User: What is the starting design, and how does it sit on its target?

Target, a bacterial DUF503 domain-containing protein: MIIGVLTLDFFLAYSHSLKEKRRFINSFIGRIQHRFNVSVSEVDFQDSWQRARIAVALVNSEGSMVRQVMDKILAEANDYPEAVLSGHKLDLY

Starting nanobody: QVQLQESGGGLVQAGGSLRLSCAASGSTVSKYSMTWYRQAPGKQREWVATMLPDGRTEYASSVEGRFTLSRDNAKNTVYLQMNSLKPEDTAVYYCNLQTRSSKYWGQGTQVTVSS

A model of the two together, with the target as the first chain:
Amino acid sequence: MIIGVLTLDFFLAYSHSLKEKRRFINSFIGRIQHRFNVSVSEVDFQDSWQRARIAVALVNSEGSMVRQVMDKILAEANDYPEAVLSGHKLDLY
Amino acid sequence: QVQLQESGGGLVQAGGSLRLSCAASGSTVSKYSMTWYRQAPGKQREWVATMLPDGRTEYASSVEGRFTLSRDNAKNTVYLQMNSLKPEDTAVYYCNLQTRSSKYWGQGTQVTVSS
Repeated sequence: MIIGVLTLDFFLAYSHSLKEKRRFINSFIGRIQHRFNVSVSEVDFQDSWQRARIAVALVNSEGSMVRQVMDKILAEANDYPEAVLSGHKLDLY
Repeated sequence: QVQLQESGGGLVQAGGSLRLSCAASGSTVSKYSMTWYRQAPGKQREWVATMLPDGRTEYASSVEGRFTLSRDNAKNTVYLQMNSLKPEDTAVYYCNLQTRSSKYWGQGTQVTVSS
């Protein structure tokens, strides 16, 4: 059993309020959940309107499958137009 | 059609300096977020620094104090001044222009820092 956790850090260059940030968060999480069978949540920076940390988790019998899915999600994050992906980390357990 | 042209890369000794340029056409650098990323062989692309339209700058902790963003609006160009270079700074450096709806990338410029 392999549990993967991908942590994504965003800088929100065009956010001017917590309301605008929440719109980004909901849009990104919704897109990921629609396309991938994963758990996704904001996990830090809840008080900041220009920063976000989002965690993605999935379980699989194969670490290679975890890496493949997480690489696709990372590509989505890199290409998402409203945000700067300022950091990422993949942990396997 | 937005196009970005990076230049200024090269080979430099550790402790040296380079200045990268990103010239834009089809868009105005002062209206949008301008970002530098870098990618070393076999590694994921890494955020380096961002300049907001209002001129505010943000830097990755690994480069803060050594790298400085600036821009010249008359030349429609963003610069990355890289001082106190380390071998770990060796990468292809990419310029990015980001609107609310789209991201545009340059071709990249190679920076190599020898020890």

Expert: All structures and binding effects here are computed, not measured. Numbering runs sequentially along each chain.

The binder's Ser33 in CDR1 and Gln98 and Arg100 in CDR3 hydrogen-bond to the target's loop residue Tyr14. Gln98 and Lys103 bond to backbone within the target's Asn78 to Ala83 stretch. In CDR2, Leu52 rests on the target's Phe11 and Ala13, Arg56 bonds to its Gln50, and Glu58 pairs with its Arg51. Framework residues Trp47 and Gln44 lie against a target strand.

User: How does changing the binder's lysine 103 to isoleucine affect binding?

Expert: Positive, as predicted. Lysine's hydrogen bonds to the target's Asn78, Tyr80 and Ala83 backbone disappear, while isoleucine still packs against Asp79 and Pro81. Nonpolar contact may suit this spot better than a charge that must shed water. The binder's Tyr32 also gains contact with the target's Tyr14, though Gln44 leaves His88. This mutant becomes the parent sequence.

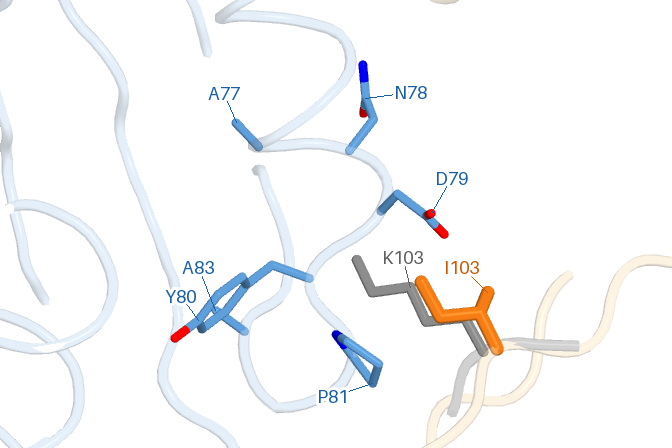
Lysine 103 to isoleucine near the target's Asp79 and Pro81, with the old side chain gray, the new orange and target residues blue. In every panel, a dashed line is a polar contact in that particular model; only those that persist from model to model count as bonds in the text.

User: Would threonine 99 to serine hurt binding?

Expert: No, likely no real effect. Either CDR3 residue only grazes the target's Tyr14, Pro81 and Glu82, so the lost methyl group seems dispensable. The parent sequence stays.

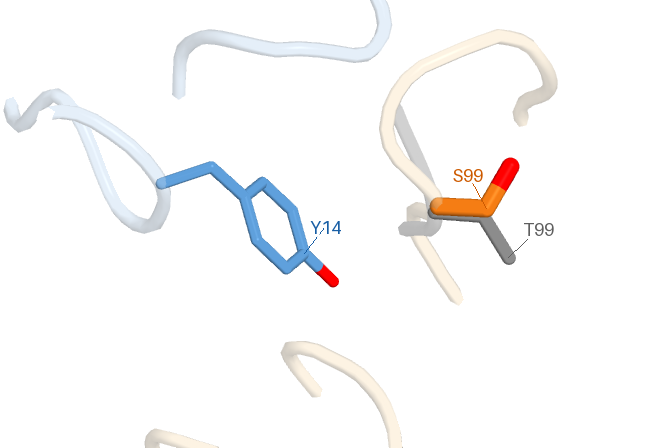
Threonine 99 to serine beside the target's Tyr14.

User: Does leucine 52 to lysine give the target a stronger partner?

Expert: No, a far weaker one is predicted. Leucine rests on the target's Ala13, whereas the mutant has no reliable placement. A charge probably suits this nonpolar patch poorly, and Leu52 stays.

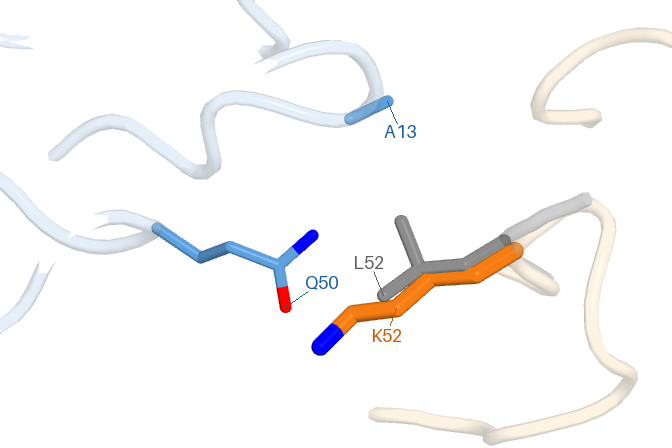
Leucine 52 to lysine, overlaid on the parent pose near the target's Ala13 and Gln50.

User: Would tyrosine 32 to tryptophan with serine 33 to threonine make the binder better?

Expert: Probably, yes. Tryptophan keeps the contact with the target's Tyr14 using a broader ring. Threonine retains serine's backbone hydrogen bond to Tyr14, adds another bond to it and packs against Ala13, although the binder's Arg100 loses its bond to Tyr14. Neither CDR1 change can be credited alone, and both enter the parent sequence.

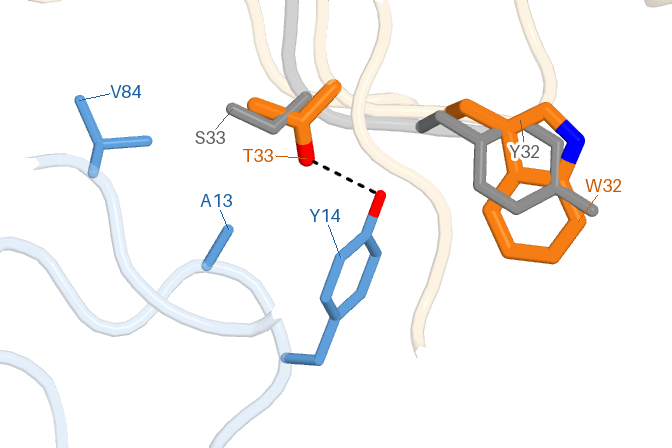
Tyrosine 32 to tryptophan and serine 33 to threonine near the target's Ala13 and Tyr14.

User: Will threonine 99 to leucine let the binder engage more strongly?

Expert: No, much less strongly in the prediction. Leucine packs against the target's Tyr14, which threonine only brushes, and the binder's Gln98 gains a bond to the target's Tyr80 backbone. Those gains don't explain the drop. Since serine is tolerated, CDR3 may need something small or polar here. Thr99 stays.

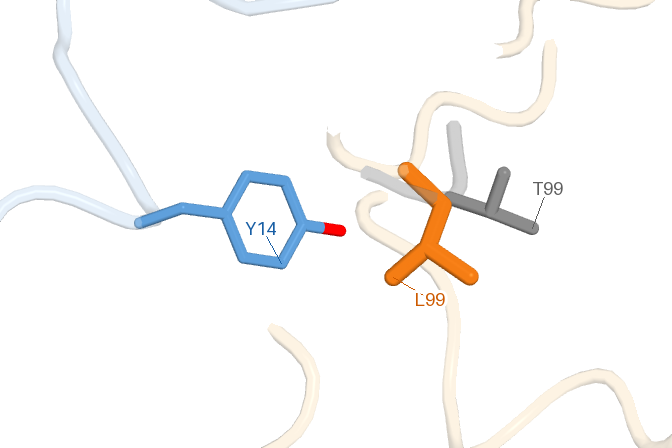
Threonine 99 to leucine beside the target's Tyr14.

User: What is the effect of threonine 99 to serine with isoleucine 103 to lysine?

Expert: Negative, by the prediction. Serine remains peripheral, while lysine regains bonds to the target's Asn78 and Tyr80 backbone. The binder's Arg100 recovers its bond to the target's Tyr14, but Trp32 leaves Tyr14 and Arg56 loses Gln50. The earlier single changes point to lysine as the likelier cause. Neither change is kept.

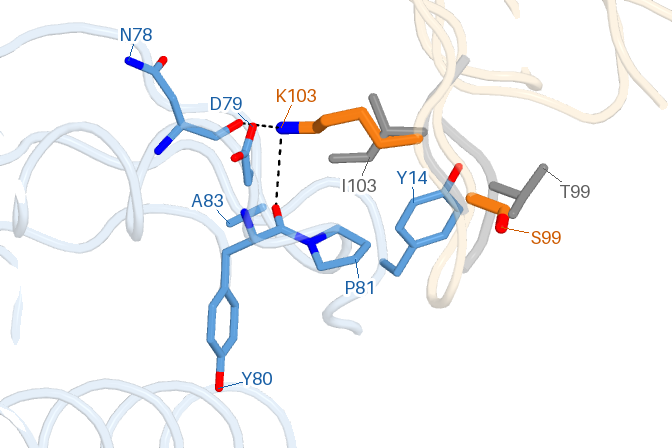
Threonine 99 to serine and isoleucine 103 to lysine near the target's Tyr14, Asp79 and Pro81.

User: Would serine 101 to arginine hurt?

Expert: No, little effect is expected. Both CDR3 residues merely skim the target's Pro81, and the added charge finds no partner. Ser101 stays.

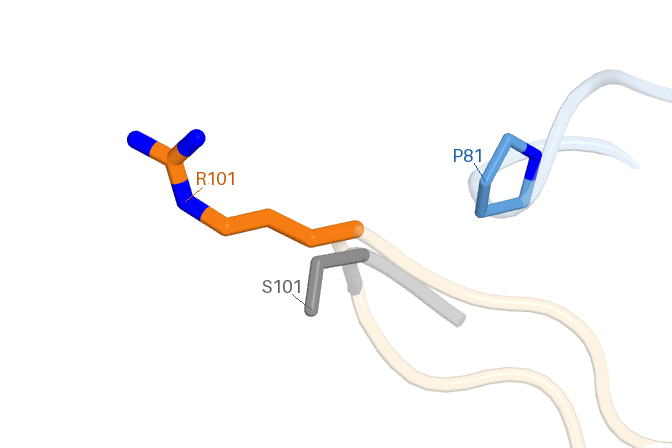
Serine 101 to arginine near the target's Pro81.

User: Does leucine 52 to tyrosine with glutamate 58 to isoleucine make a stronger partner?

Expert: No, a much weaker one, as modelled. In the parent sequence both residues touch the target's Phe11, and Leu52 also covers Ala13. The mutant cannot be positioned with confidence. A buried hydroxyl or the lost negative charge could be responsible, but the pair doesn't distinguish them. Both are dropped.

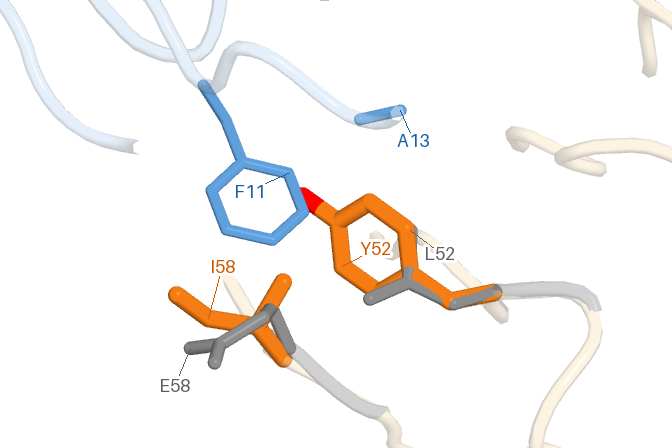
Leucine 52 to tyrosine and glutamate 58 to isoleucine, overlaid on the parent pose by the target's Phe11 and Ala13.

User: Would leucine 52 to phenylalanine make the binder better?

Expert: Probably, yes. Phenylalanine touches the same target residues, Phe11 and Ala13, and its flat nonpolar ring plausibly covers them more fully. The binder's Gln98 also gains a bond to the target's Tyr80 backbone. Ring size alone therefore seems unlikely to explain the tyrosine mutant. Phe52 joins the parent sequence.

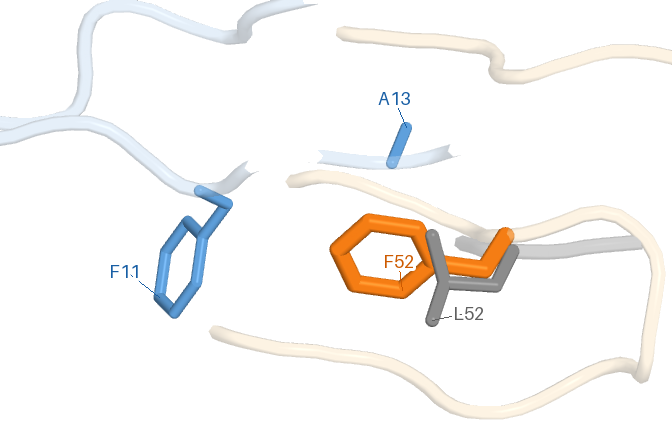
Leucine 52 to phenylalanine against the target's Phe11 and Ala13.

User: Will lysine 31 to leucine strengthen engagement?

Expert: No, predicted binding is about as strong. Neither residue at this CDR1 position keeps in contact with the target, so Lys31 stays.

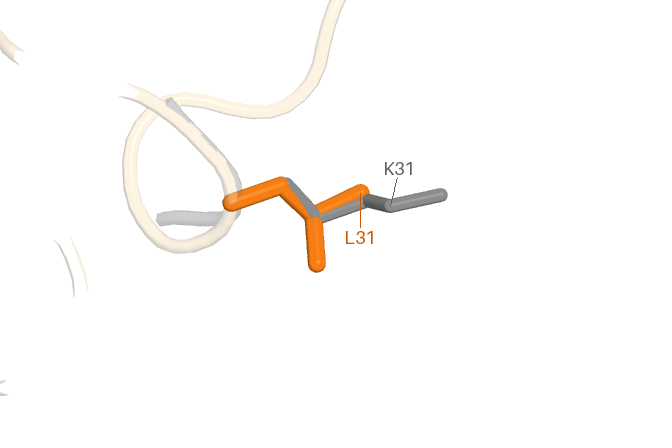
Lysine 31 to leucine, with no target residue close enough to draw.

User: What does threonine 50 to tryptophan do to binding?

Expert: The predicted effect is strongly negative. This CDR2 threonine lightly touches the target's Val84, and with tryptophan no convincing pose emerges. There may be too little room by the strand for a double ring. Thr50 stays.

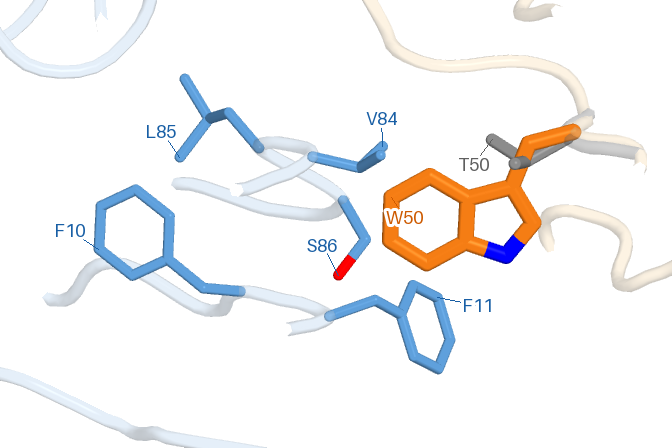
Threonine 50 to tryptophan, overlaid on the parent pose near the target's Phe11, Val84 and Ser86.

User: Would threonine 28 to isoleucine with serine 101 to threonine hurt?

Expert: No, likely no real effect. Position 28 in CDR1 makes no lasting target contact either way, and position 101 still just brushes the target's Pro81. Neither change is kept.

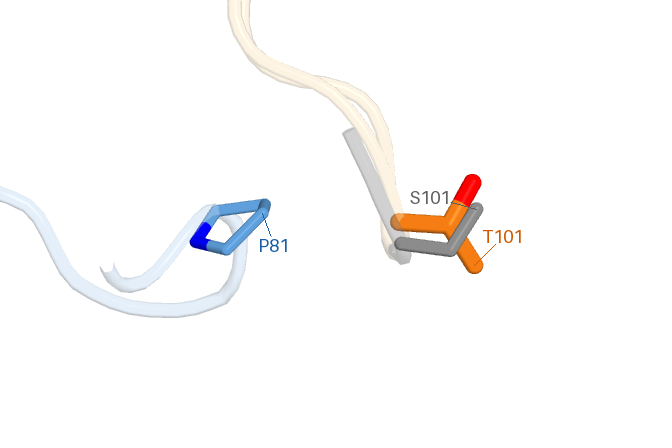
Serine 101 to threonine near the target's Pro81.

User: Does arginine 56 to tyrosine give a stronger partner?

Expert: No, a far weaker one is expected. Arginine now only grazes the target's Gln50, yet the mutant has no dependable pose. So light a contact doesn't explain the loss, though a rigid ring may fit badly where a flexible chain can adjust. Arg56 stays.

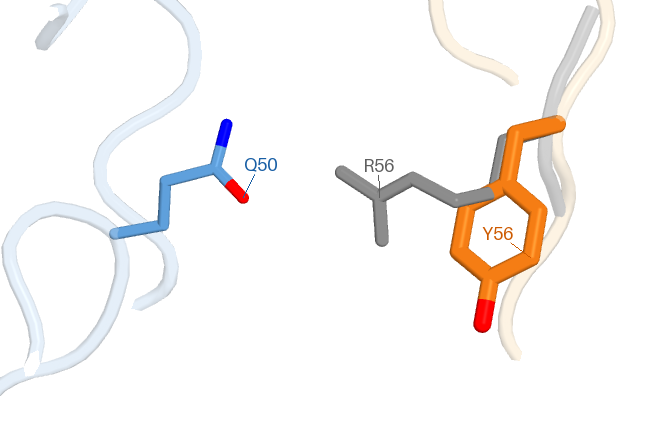
Arginine 56 to tyrosine, overlaid on the parent pose near the target's Gln50.

User: Would phenylalanine 52 to leucine with arginine 56 to isoleucine improve the binder?

Expert: Probably not; it looks worse. Leucine keeps the target's Ala13 but loses Phe11, and isoleucine loses touch with Gln50, although the binder's Glu58 regains its salt bridge to the target's Arg51. Giving up the ring could account for the decline, leaving isoleucine's share unknown. Both are dropped.

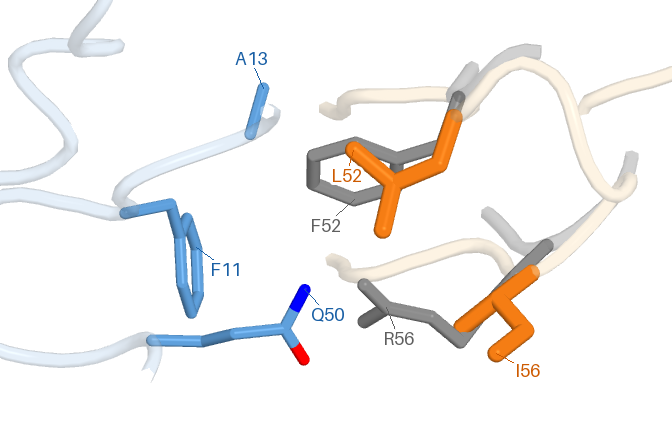
Phenylalanine 52 to leucine and arginine 56 to isoleucine near the target's Phe11, Ala13 and Gln50.

User: Will isoleucine 103 to proline let it engage more strongly?

Expert: No, less strongly, the prediction says. Isoleucine lies against the target's Asp79, Tyr80 and Pro81, while proline reaches only Asp79. The binder's Gln98 and Thr99 gain contacts with the target's Glu82, but Gln98 loses its bond to Pro81, and Thr33 trades Ala13 for Val84. Proline's constrained backbone may reshape CDR3. Ile103 stays.

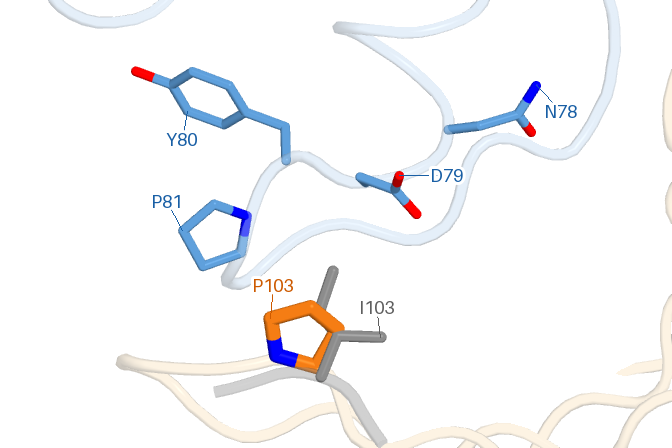
Isoleucine 103 to proline beside the target's Asp79, Tyr80 and Pro81.

User: What is the effect of lysine 31 to leucine with serine 101 to threonine?

Expert: Neutral, as computed. Position 31 remains off the interface and position 101 at its edge, near the target's Pro81. The parent sequence is unchanged.

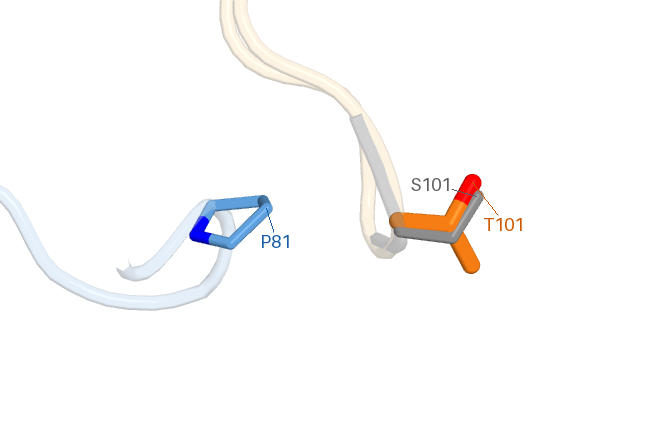
Serine 101 to threonine beside the target's Pro81.

User: Would phenylalanine 52 to methionine with glutamine 98 to lysine hurt?

Expert: Yes, it's predicted to hurt. Methionine keeps the target's Phe11 but loses Ala13. Lysine preserves most of glutamine's hydrogen bonds, swapping the one to the target's Pro81 backbone for one to Asn78. The binder's Thr33, Tyr37 and Gln44 also lose contacts with the target's Ala13, Leu85 and His88, respectively. Either change could be responsible, and neither is kept.

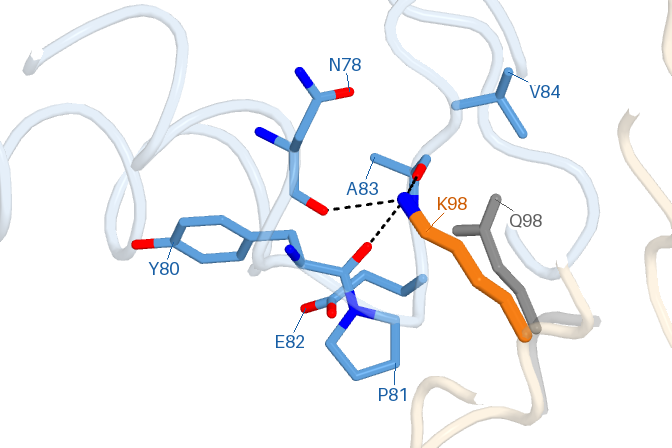
Glutamine 98 to lysine near the target's Asn78, Tyr80, Pro81 and Ala83.

User: Which design comes out best overall?

Expert: The one carrying Trp32, Thr33, Phe52 and Ile103. It is predicted to bind far better than the start, with moderate confidence in the interface.

Final sequence: QVQLQESGGGLVQAGGSLRLSCAASGSTVSKWTMTWYRQAPGKQREWVATMFPDGRTEYASSVEGRFTLSRDNAKNTVYLQMNSLKPEDTAVYYCNLQTRSSIYWGQGTQVTVSS

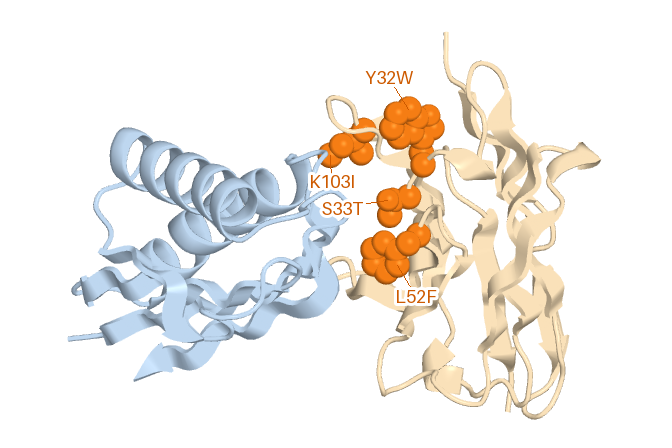
The final complex, with the target pale blue, the binder pale orange and side chains that differ from the start as orange spheres.

User: What does this target want from a binder?

Expert: The predictions favor close packing on its loops. The binder's Trp32 and Thr33, favored as a pair, offer a ring and a small hydrogen-bonding side chain to the target's Tyr14, with Thr33 also covering Ala13. Position 52 prefers a nonpolar ring over the target's Phe11 and Ala13, and position 103 a branched nonpolar side chain against its Asp79 to Pro81.

The binder's Gln98 links Tyr14 to the target's Tyr80, Pro81 and Ala83 backbone, though it is never varied alone. Framework residues Tyr37, Gln44, Arg45 and Trp47 add contacts along the target's Leu85 to His88.

The predictions argue against lysine at binder positions 52 and 103, proline at 103, tryptophan at 50, tyrosine at 56 and leucine at 99, while the changes tried at 28, 31 and 101 make little difference. Extra hydrogen bonds or contacts do not by themselves mean stronger predicted binding.